Mutating a minibinder against a bacterial DUF4442 protein

The target is a bacterial DUF4442 domain-containing protein.

Target sequence: MTIAATAPQEQANSMLRLYHSFARLPLGAWLFSRALCIKAPYFSSIRPCIRQLKPGLSEWEIKNRRRVRNHLGSVHALAMGNLAELCAGTLMEASLPAHLRWIPKGMQIEYLKKATTELVATAEIADPAALTSGNYEVEVIVKNASGEAVSRALITMWLSEKKQRR

Starting binder sequence: EEEEEEEELLRFLVKVVIKSMKGEKPFKGYDKEIVEKYKKMAIEILEEDEEEEALEILEAIIQ

This is the structural model for those sequences.
Amino acid sequence: MTIAATAPQEQANSMLRLYHSFARLPLGAWLFSRALCIKAPYFSSIRPCIRQLKPGLSEWEIKNRRRVRNHLGSVHALAMGNLAELCAGTLMEASLPAHLRWIPKGMQIEYLKKATTELVATAEIADPAALTSGNYEVEVIVKNASGEAVSRALITMWLSEKKQRR
Amino acid sequence: EEEEEEEELLRFLVKVVIKSMKGEKPFKGYDKEIVEKYKKMAIEILEEDEEEEALEILEAIIQ
């Protein structure tokens, strides 16, 4: 008997299971973020910390640390690109139906304001269960401490069916 | 090597925070020298990350 009252992708999704196991702990968000950076070390350069993760939502924060600044004291454009990619990638990992996989195809990023504070990137999918094969654009909005958008990225994902082995 | 040491630190911290949630003594049964090493590492990393709120939580747990 299969009783599917809960969101099956959330229960079966390995990234969401890991996130939830950490989220209930003191320091949980920080611990999860460090663990993810061990697995995907390039993201470690911006020392990100997760704020939220669920099907259809990913939200991450970085601090305006010296190592991510440009020469004018703002967060470097490429650090914001790194943050946007992290946010979109974890959104896909948390949201994609089990039969689909994703590959990023490209990114367009606009810089709207100087990024002089800590930054929060947010990306959303309104209905993850409706995702199908093909191109899907993920919009990532990066906001400053005042809630103003400082950057906007559009990342094109190629969604395809997972291959069956044997 | 440095990633392996950070992974060990994270495993240690998970155990410590779980014990703290339960109201247990978080360092009981650990080698004193290992505890001091990991405390120092955790504080340094959180300071580099500029995670002030998390640092306050850690300091409350390890005091």

All structures, and each mutation's effect on binding, are computed rather than measured.

With the starting binder as the template, V17T/S20V/I45S is predicted to be strongly deleterious. In the template, binder Val17 in helix 1 rests against target Leu25 and Pro26, binder Ile45 in helix 2 lies on target Trp30, and binder Ser20 makes no lasting contact. The variant cannot be placed reliably on the target. Making two hydrophobic contacts polar at once is a plausible cause.

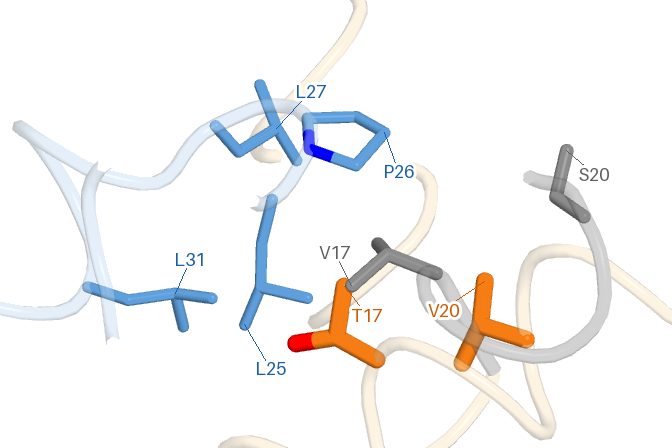
V17T and S20V near target Leu25, Pro26 and Leu31, with old side chains gray, new ones orange and target residues blue. Here and below, any dashes link polar atoms that lie close in one sampled model; the text goes by what most predictions agree on, which may be fewer bonds.

V14T/V17T is predicted to weaken binding. Threonine resembles valine in shape but has a hydroxyl in place of a methyl. Binder Thr14 grazes target Phe22, Leu25 and Leu31 as the valine did, while binder Thr17 keeps target Pro26 and loses Leu25. That loss may contribute, even though binder Ile57 now also reaches target Pro26.

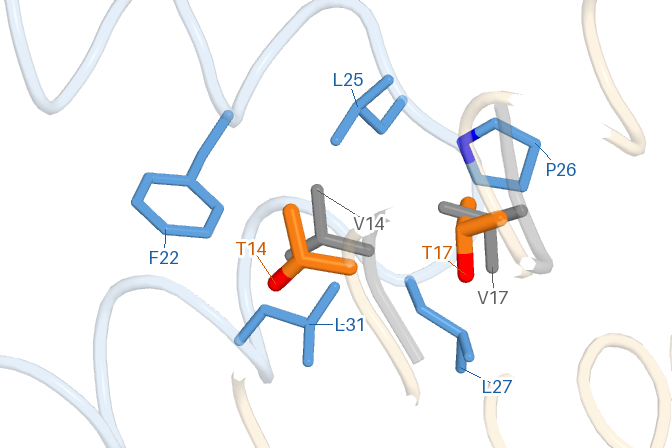
V14T and V17T beside target Phe22, Leu25, Pro26 and Leu31.

For L10M/L46R, predicted affinity is much lower. Binder Leu10 in helix 1 normally sits against target Arg34, Ala35 and Ile38, and binder Leu46 in helix 2 against target Trp30. No dependable complex emerges for the variant. Arginine may be a poor partner for a tryptophan with target arginines nearby, though the more flexible methionine could share the blame.

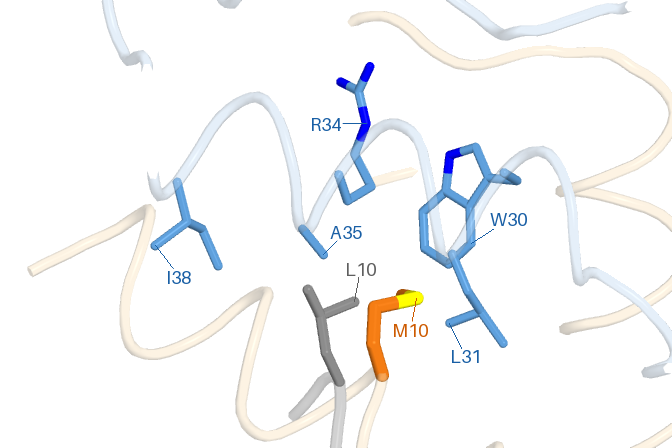
L10M, laid onto the template's pose, with target Arg34, Ala35 and Ile38.

V14T/V17T/E51Y is expected to reduce affinity sharply. The threonine pair is now joined by a mutation at binder Glu51, a loop residue that touches target Cys49. The variant's binding mode is uncertain, so contacts cannot explain why it fares worse than the pair alone.

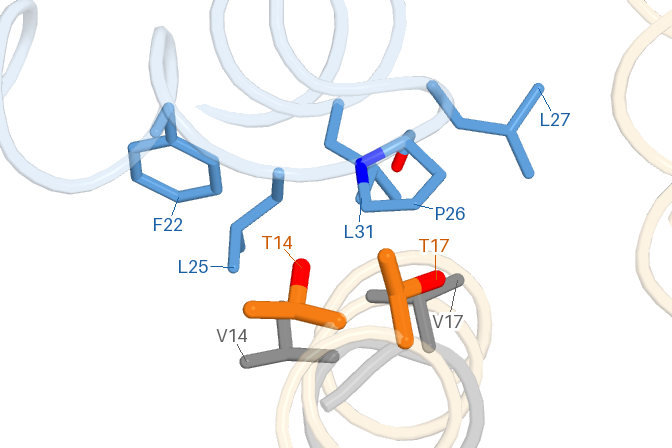
V14T and V17T, laid onto the template's pose, near target Phe22, Leu25 and Pro26.

E51Y/A54D is predicted to improve binding. Where binder Glu51 only touched target Cys49, Tyr51 lies against target Cys49, Glu61 and Lys63 and hydrogen bonds to the backbone of target Arg47, Cys49 and Glu61. In helix 3, binder Asp54 settles against target Leu27, which the alanine scarcely reached. The tyrosine probably helps by combining a broad ring with a polar tip, but the two mutations are not tested separately. This variant becomes the template.

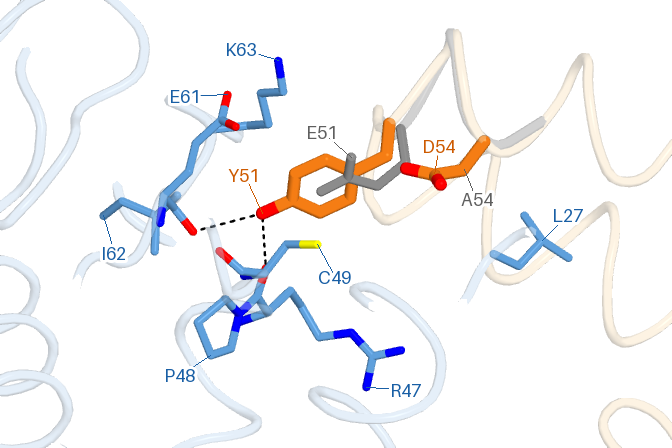
E51Y and A54D with target Leu27, Arg47, Cys49, Glu61 and Lys63.

Y51F/L58A is predicted to impair binding severely. Binder Phe51 still lies against target Cys49, Glu61 and Lys63, but without the hydroxyl its hydrogen bonds to the target backbone disappear. Binder Ala58 in helix 3 still meets target Leu27, with less surface to offer than leucine. Either loss could matter, and a new contact between binder Val14 and target Leu31 does not compensate.

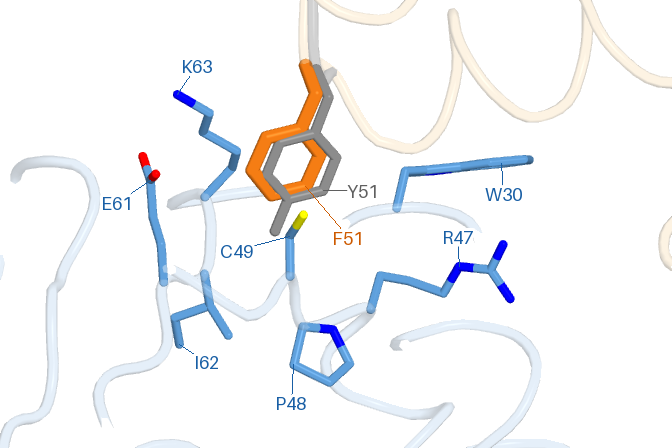
Y51F among target Arg47, Cys49, Glu61 and Lys63.

With E6D/L10Y, predicted affinity falls steeply. Binder Glu6 in helix 1 brushes target Arg34, Ile38 and Arg47, whereas the shorter aspartate holds no contact. Binder Leu10 fits among target Leu31, Arg34, Ala35 and Ile38 in this template; tyrosine keeps Arg34 and Ile38 but trades the others for target Trp30. The ring may be too bulky for the leucine's seat. Added contacts from binder Val14 to target Leu31 and binder Ile57 to target Pro26 do not rescue it.

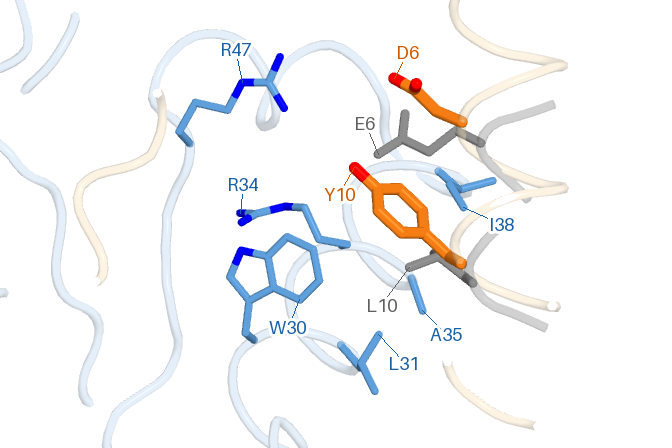
E6D and L10Y facing target Trp30, Arg34, Ala35 and Ile38.

D49L/L58V is predicted to be highly deleterious. Binder Asp49 in helix 2 hydrogen bonds to target Trp30 and forms salt bridges with target Arg34 and Arg47. Leucine can do neither, which may be why the variant finds no convincing placement. Shortening binder Leu58, which rests on target Leu27, could add to the cost.

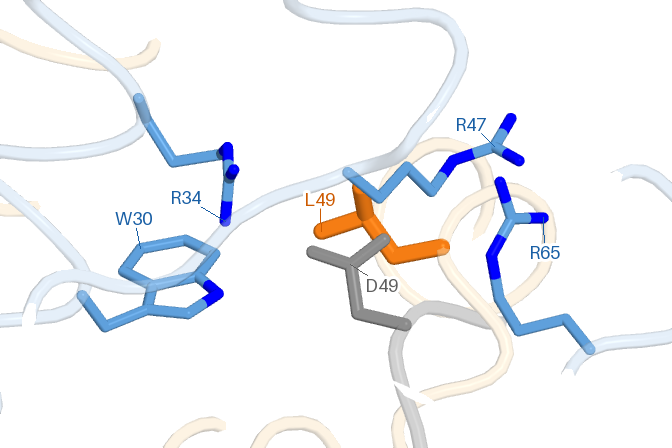
D49L beside target Trp30, Arg34 and Arg47.

E48Y/D49W/I61F is expected to reduce affinity greatly. In the template, binder Glu48 only skims target Arg65, and binder Ile61 only skims target Pro26. The new contacts cannot be read with confidence, but binder Asp49 has the most to lose. A large, uncharged tryptophan is probably ill suited to its place by the target arginines.

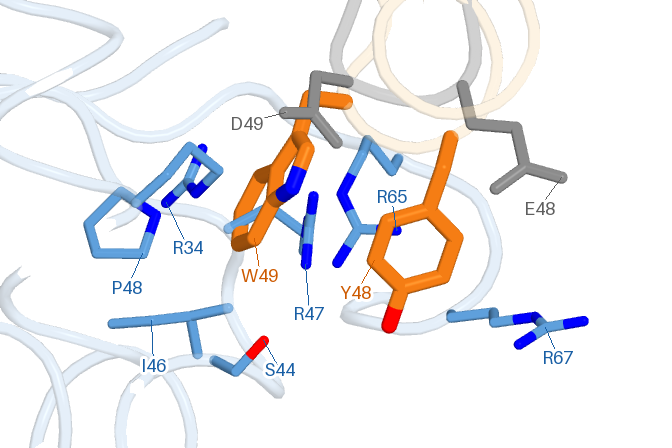
E48Y and D49W, laid onto the template's pose, near target Arg34, Arg47 and Arg65.

Predicted affinity for E7L/I45F/E48Y is far lower. Binder Leu7 stays at the fringe of target Ile38, and binder Phe45 contacts target Trp30 as the isoleucine did. Binder Tyr48 actually gains interactions, lying against target Arg47 and Arg67, with a hydrogen bond to Arg67 and a backbone hydrogen bond to target Arg65. These contacts do not explain the result.

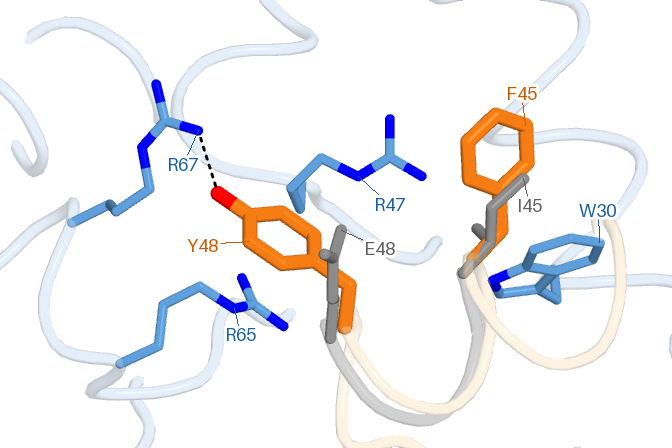
I45F and E48Y with target Trp30, Arg47, Arg65 and Arg67.

L46R/E50Y/Y51N is predicted to weaken binding drastically. It replaces binder Leu46 on target Trp30, binder Glu50 against target Lys63 and Arg65, and the hydrogen-bonded binder Tyr51. The modelled complex is unreliable. Asparagine may be too short to stand in for tyrosine, and the other mutations make the binder less negative next to a basic surface.

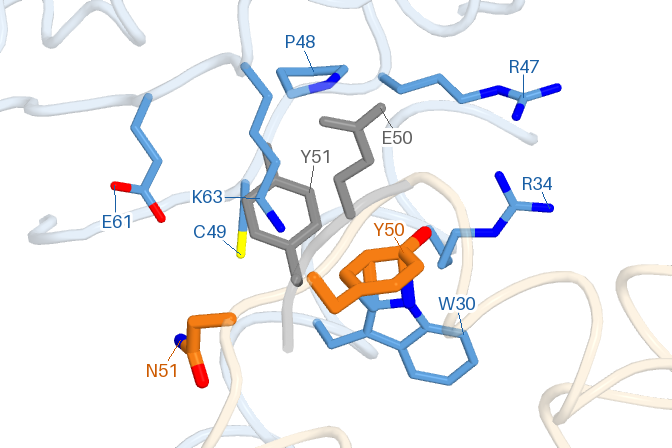
E50Y and Y51N near target Cys49, Glu61 and Lys63.

E3F/L58Y is predicted to be deleterious. Binder Phe3, early in helix 1, makes fuller contact with target Pro41 than the glutamate did, and binder Tyr58 retains the leucine's contact with target Leu27. Neither position loses a partner, so the cause is unclear; an aliphatic side chain may simply fit target Leu27 better.

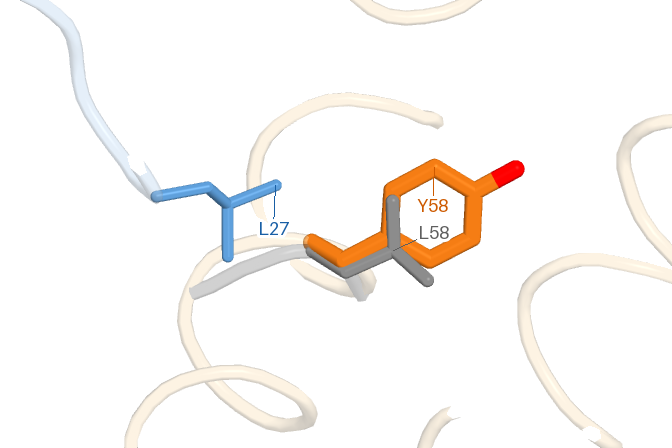
L58Y next to target Leu27.

For E6R/E50Y, a large reduction in affinity is expected. Binder Glu6 lies near target Arg34 and Arg47, and binder Glu50 against target Lys63 and Arg65. The variant has no well-defined position on the target. Removing two negative charges and adding a positive one plausibly spoils the electrostatic match.

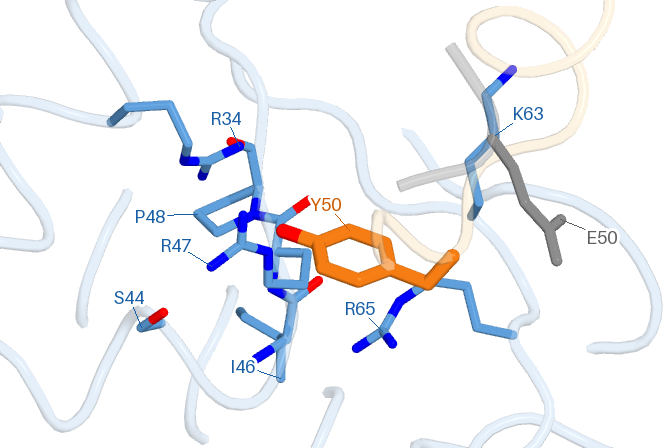
E50Y, laid onto the template's pose, with target Arg47, Lys63 and Arg65.

V14A/E50Y is predicted to impair binding greatly. Binder Ala14 gives up the valine's light contacts with target Phe22, Leu25 and Leu31. Binder Tyr50 still lies along target Lys63 and Arg65 but cannot complement their charge. Lost bulk, lost charge or both could be responsible, despite a new salt bridge from binder Glu6 to target Arg34.

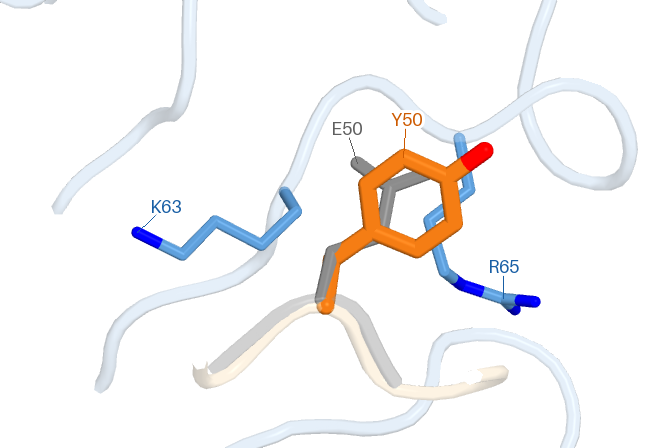
E50Y against target Lys63 and Arg65.

V14T/M21A/E59K is predicted to be beneficial. Binder Met21 in helix 1 lay on target Leu25 and Pro26; alanine hardly reaches them, and binder Ile18 now rests on target Leu25. Binder Thr14 lightly touches target Phe22 and Leu31, while binder position 59 in helix 3 has no lasting target contact before or after. The smaller Ala21 may let helix 1 seat better, but no single mutation can be credited. All three pass into the new template.

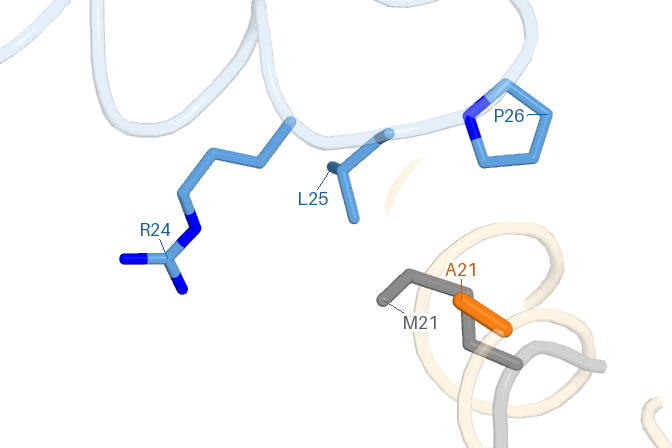
M21A near target Arg24, Leu25 and Pro26.

E6F/V17T is predicted to be neutral. Binder Phe6 keeps the glutamate's contact with target Ile38 and adds target Arg34. Binder Thr17 holds target Leu25 and Pro26 but loses Leu31, which the valine reaches in this template. A gain may offset a loss, or both effects may be small. The template is unchanged.

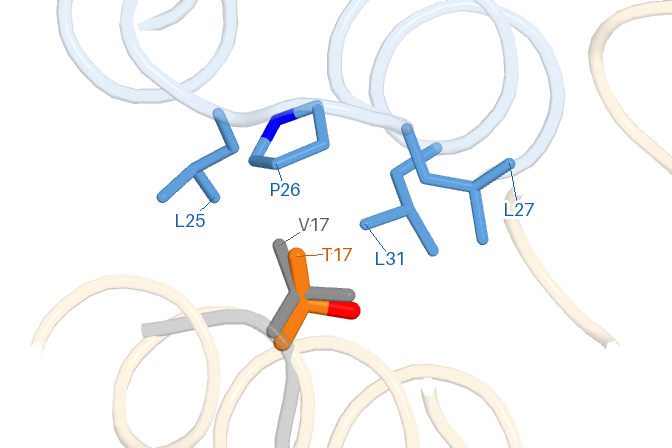
V17T beside target Leu25, Pro26 and Leu31.

With E7R/Y51R, predicted affinity stays about the same. Binder Arg51 loses the tyrosine's hydrogen bonds to the target backbone, but keeps target Cys49 and forms a salt bridge with target Glu61, albeit close to the like charge of target Lys63. Binder Arg7 and Glu3 now lie against target Ile38, and binder Glu6 and Glu48 form salt bridges with target Arg34 and Arg47, respectively. These gains plausibly balance the losses. Neither mutation is carried forward.

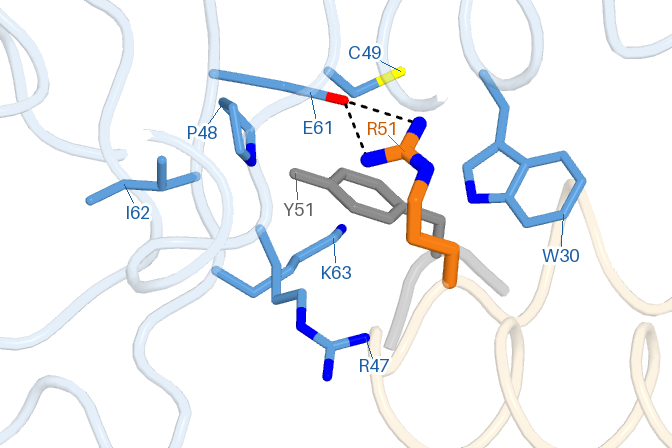
Y51R among target Cys49, Glu61 and Lys63.

T14F/E50W/D54I is predicted to weaken binding severely. Large rings replace binder Thr14, near target Phe22 and Leu31, and binder Glu50, against target Lys63 and Arg65, while isoleucine replaces binder Asp54 on target Leu27. No trustworthy arrangement of the complex results. Crowding and the loss of negative charge are both possible causes.

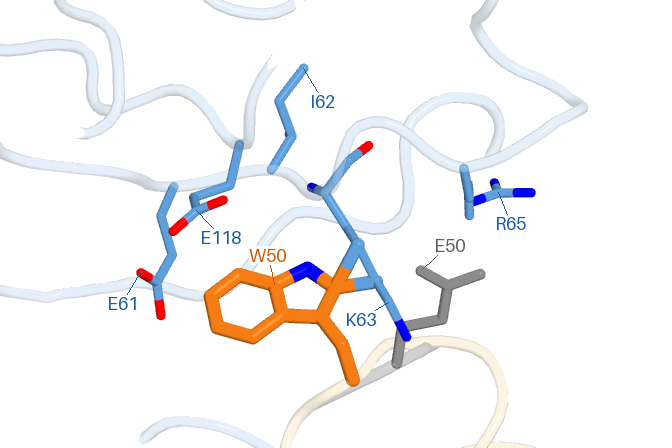
E50W near target Glu61, Lys63 and Arg65.

The best design overall carries V14T/M21A/E51Y/A54D/E59K. Its interface is modelled with confidence, and its predicted affinity is higher than that of the starting binder.

Final binder sequence: EEEEEEEELLRFLTKVVIKSAKGEKPFKGYDKEIVEKYKKMAIEILEEDEYEEDLEILKAIIQ

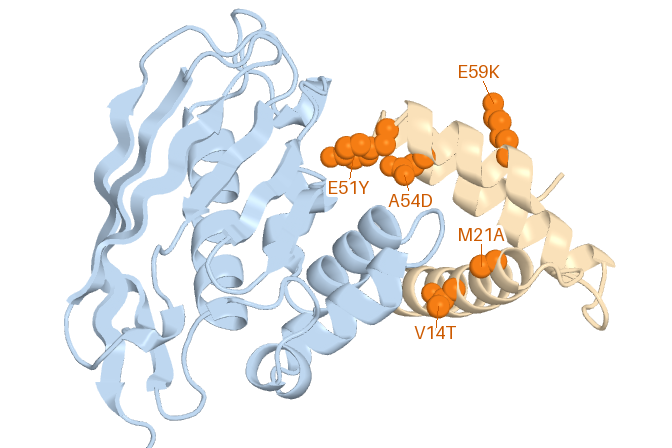
The final complex, with the target pale blue, the binder pale orange and side chains that differ from the start as orange spheres.

The predictions favor a binder that covers target Leu25, Pro26, Leu27, Trp30 and Leu31 with aliphatic side chains, here binder Leu10, Leu13, Val17, Ile18, Ile45, Leu46, Ile57, Leu58 and Ile61. Around this patch, the binder accommodates valine or threonine at 14, alanine at 21 and aspartate at 54. Toward the target's basic surface the predictions favor acids: binder Asp49 for target Trp30, Arg34 and Arg47, and binder Glu50 for target Lys63 and Arg65. Binder position 51 appears to suit a long side chain with a polar tip, either tyrosine reaching the target backbone or, alongside E7R, arginine pairing with target Glu61.

The predictions disfavor variants that replace binder Asp49 or Glu50 with hydrophobic or aromatic residues, substitute binder Leu10, Ile45, Leu46 or Leu58, or put phenylalanine or asparagine at binder position 51. Because every variant combines mutations, each of these preferences is an inference, best supported where the same pattern recurs with different partners.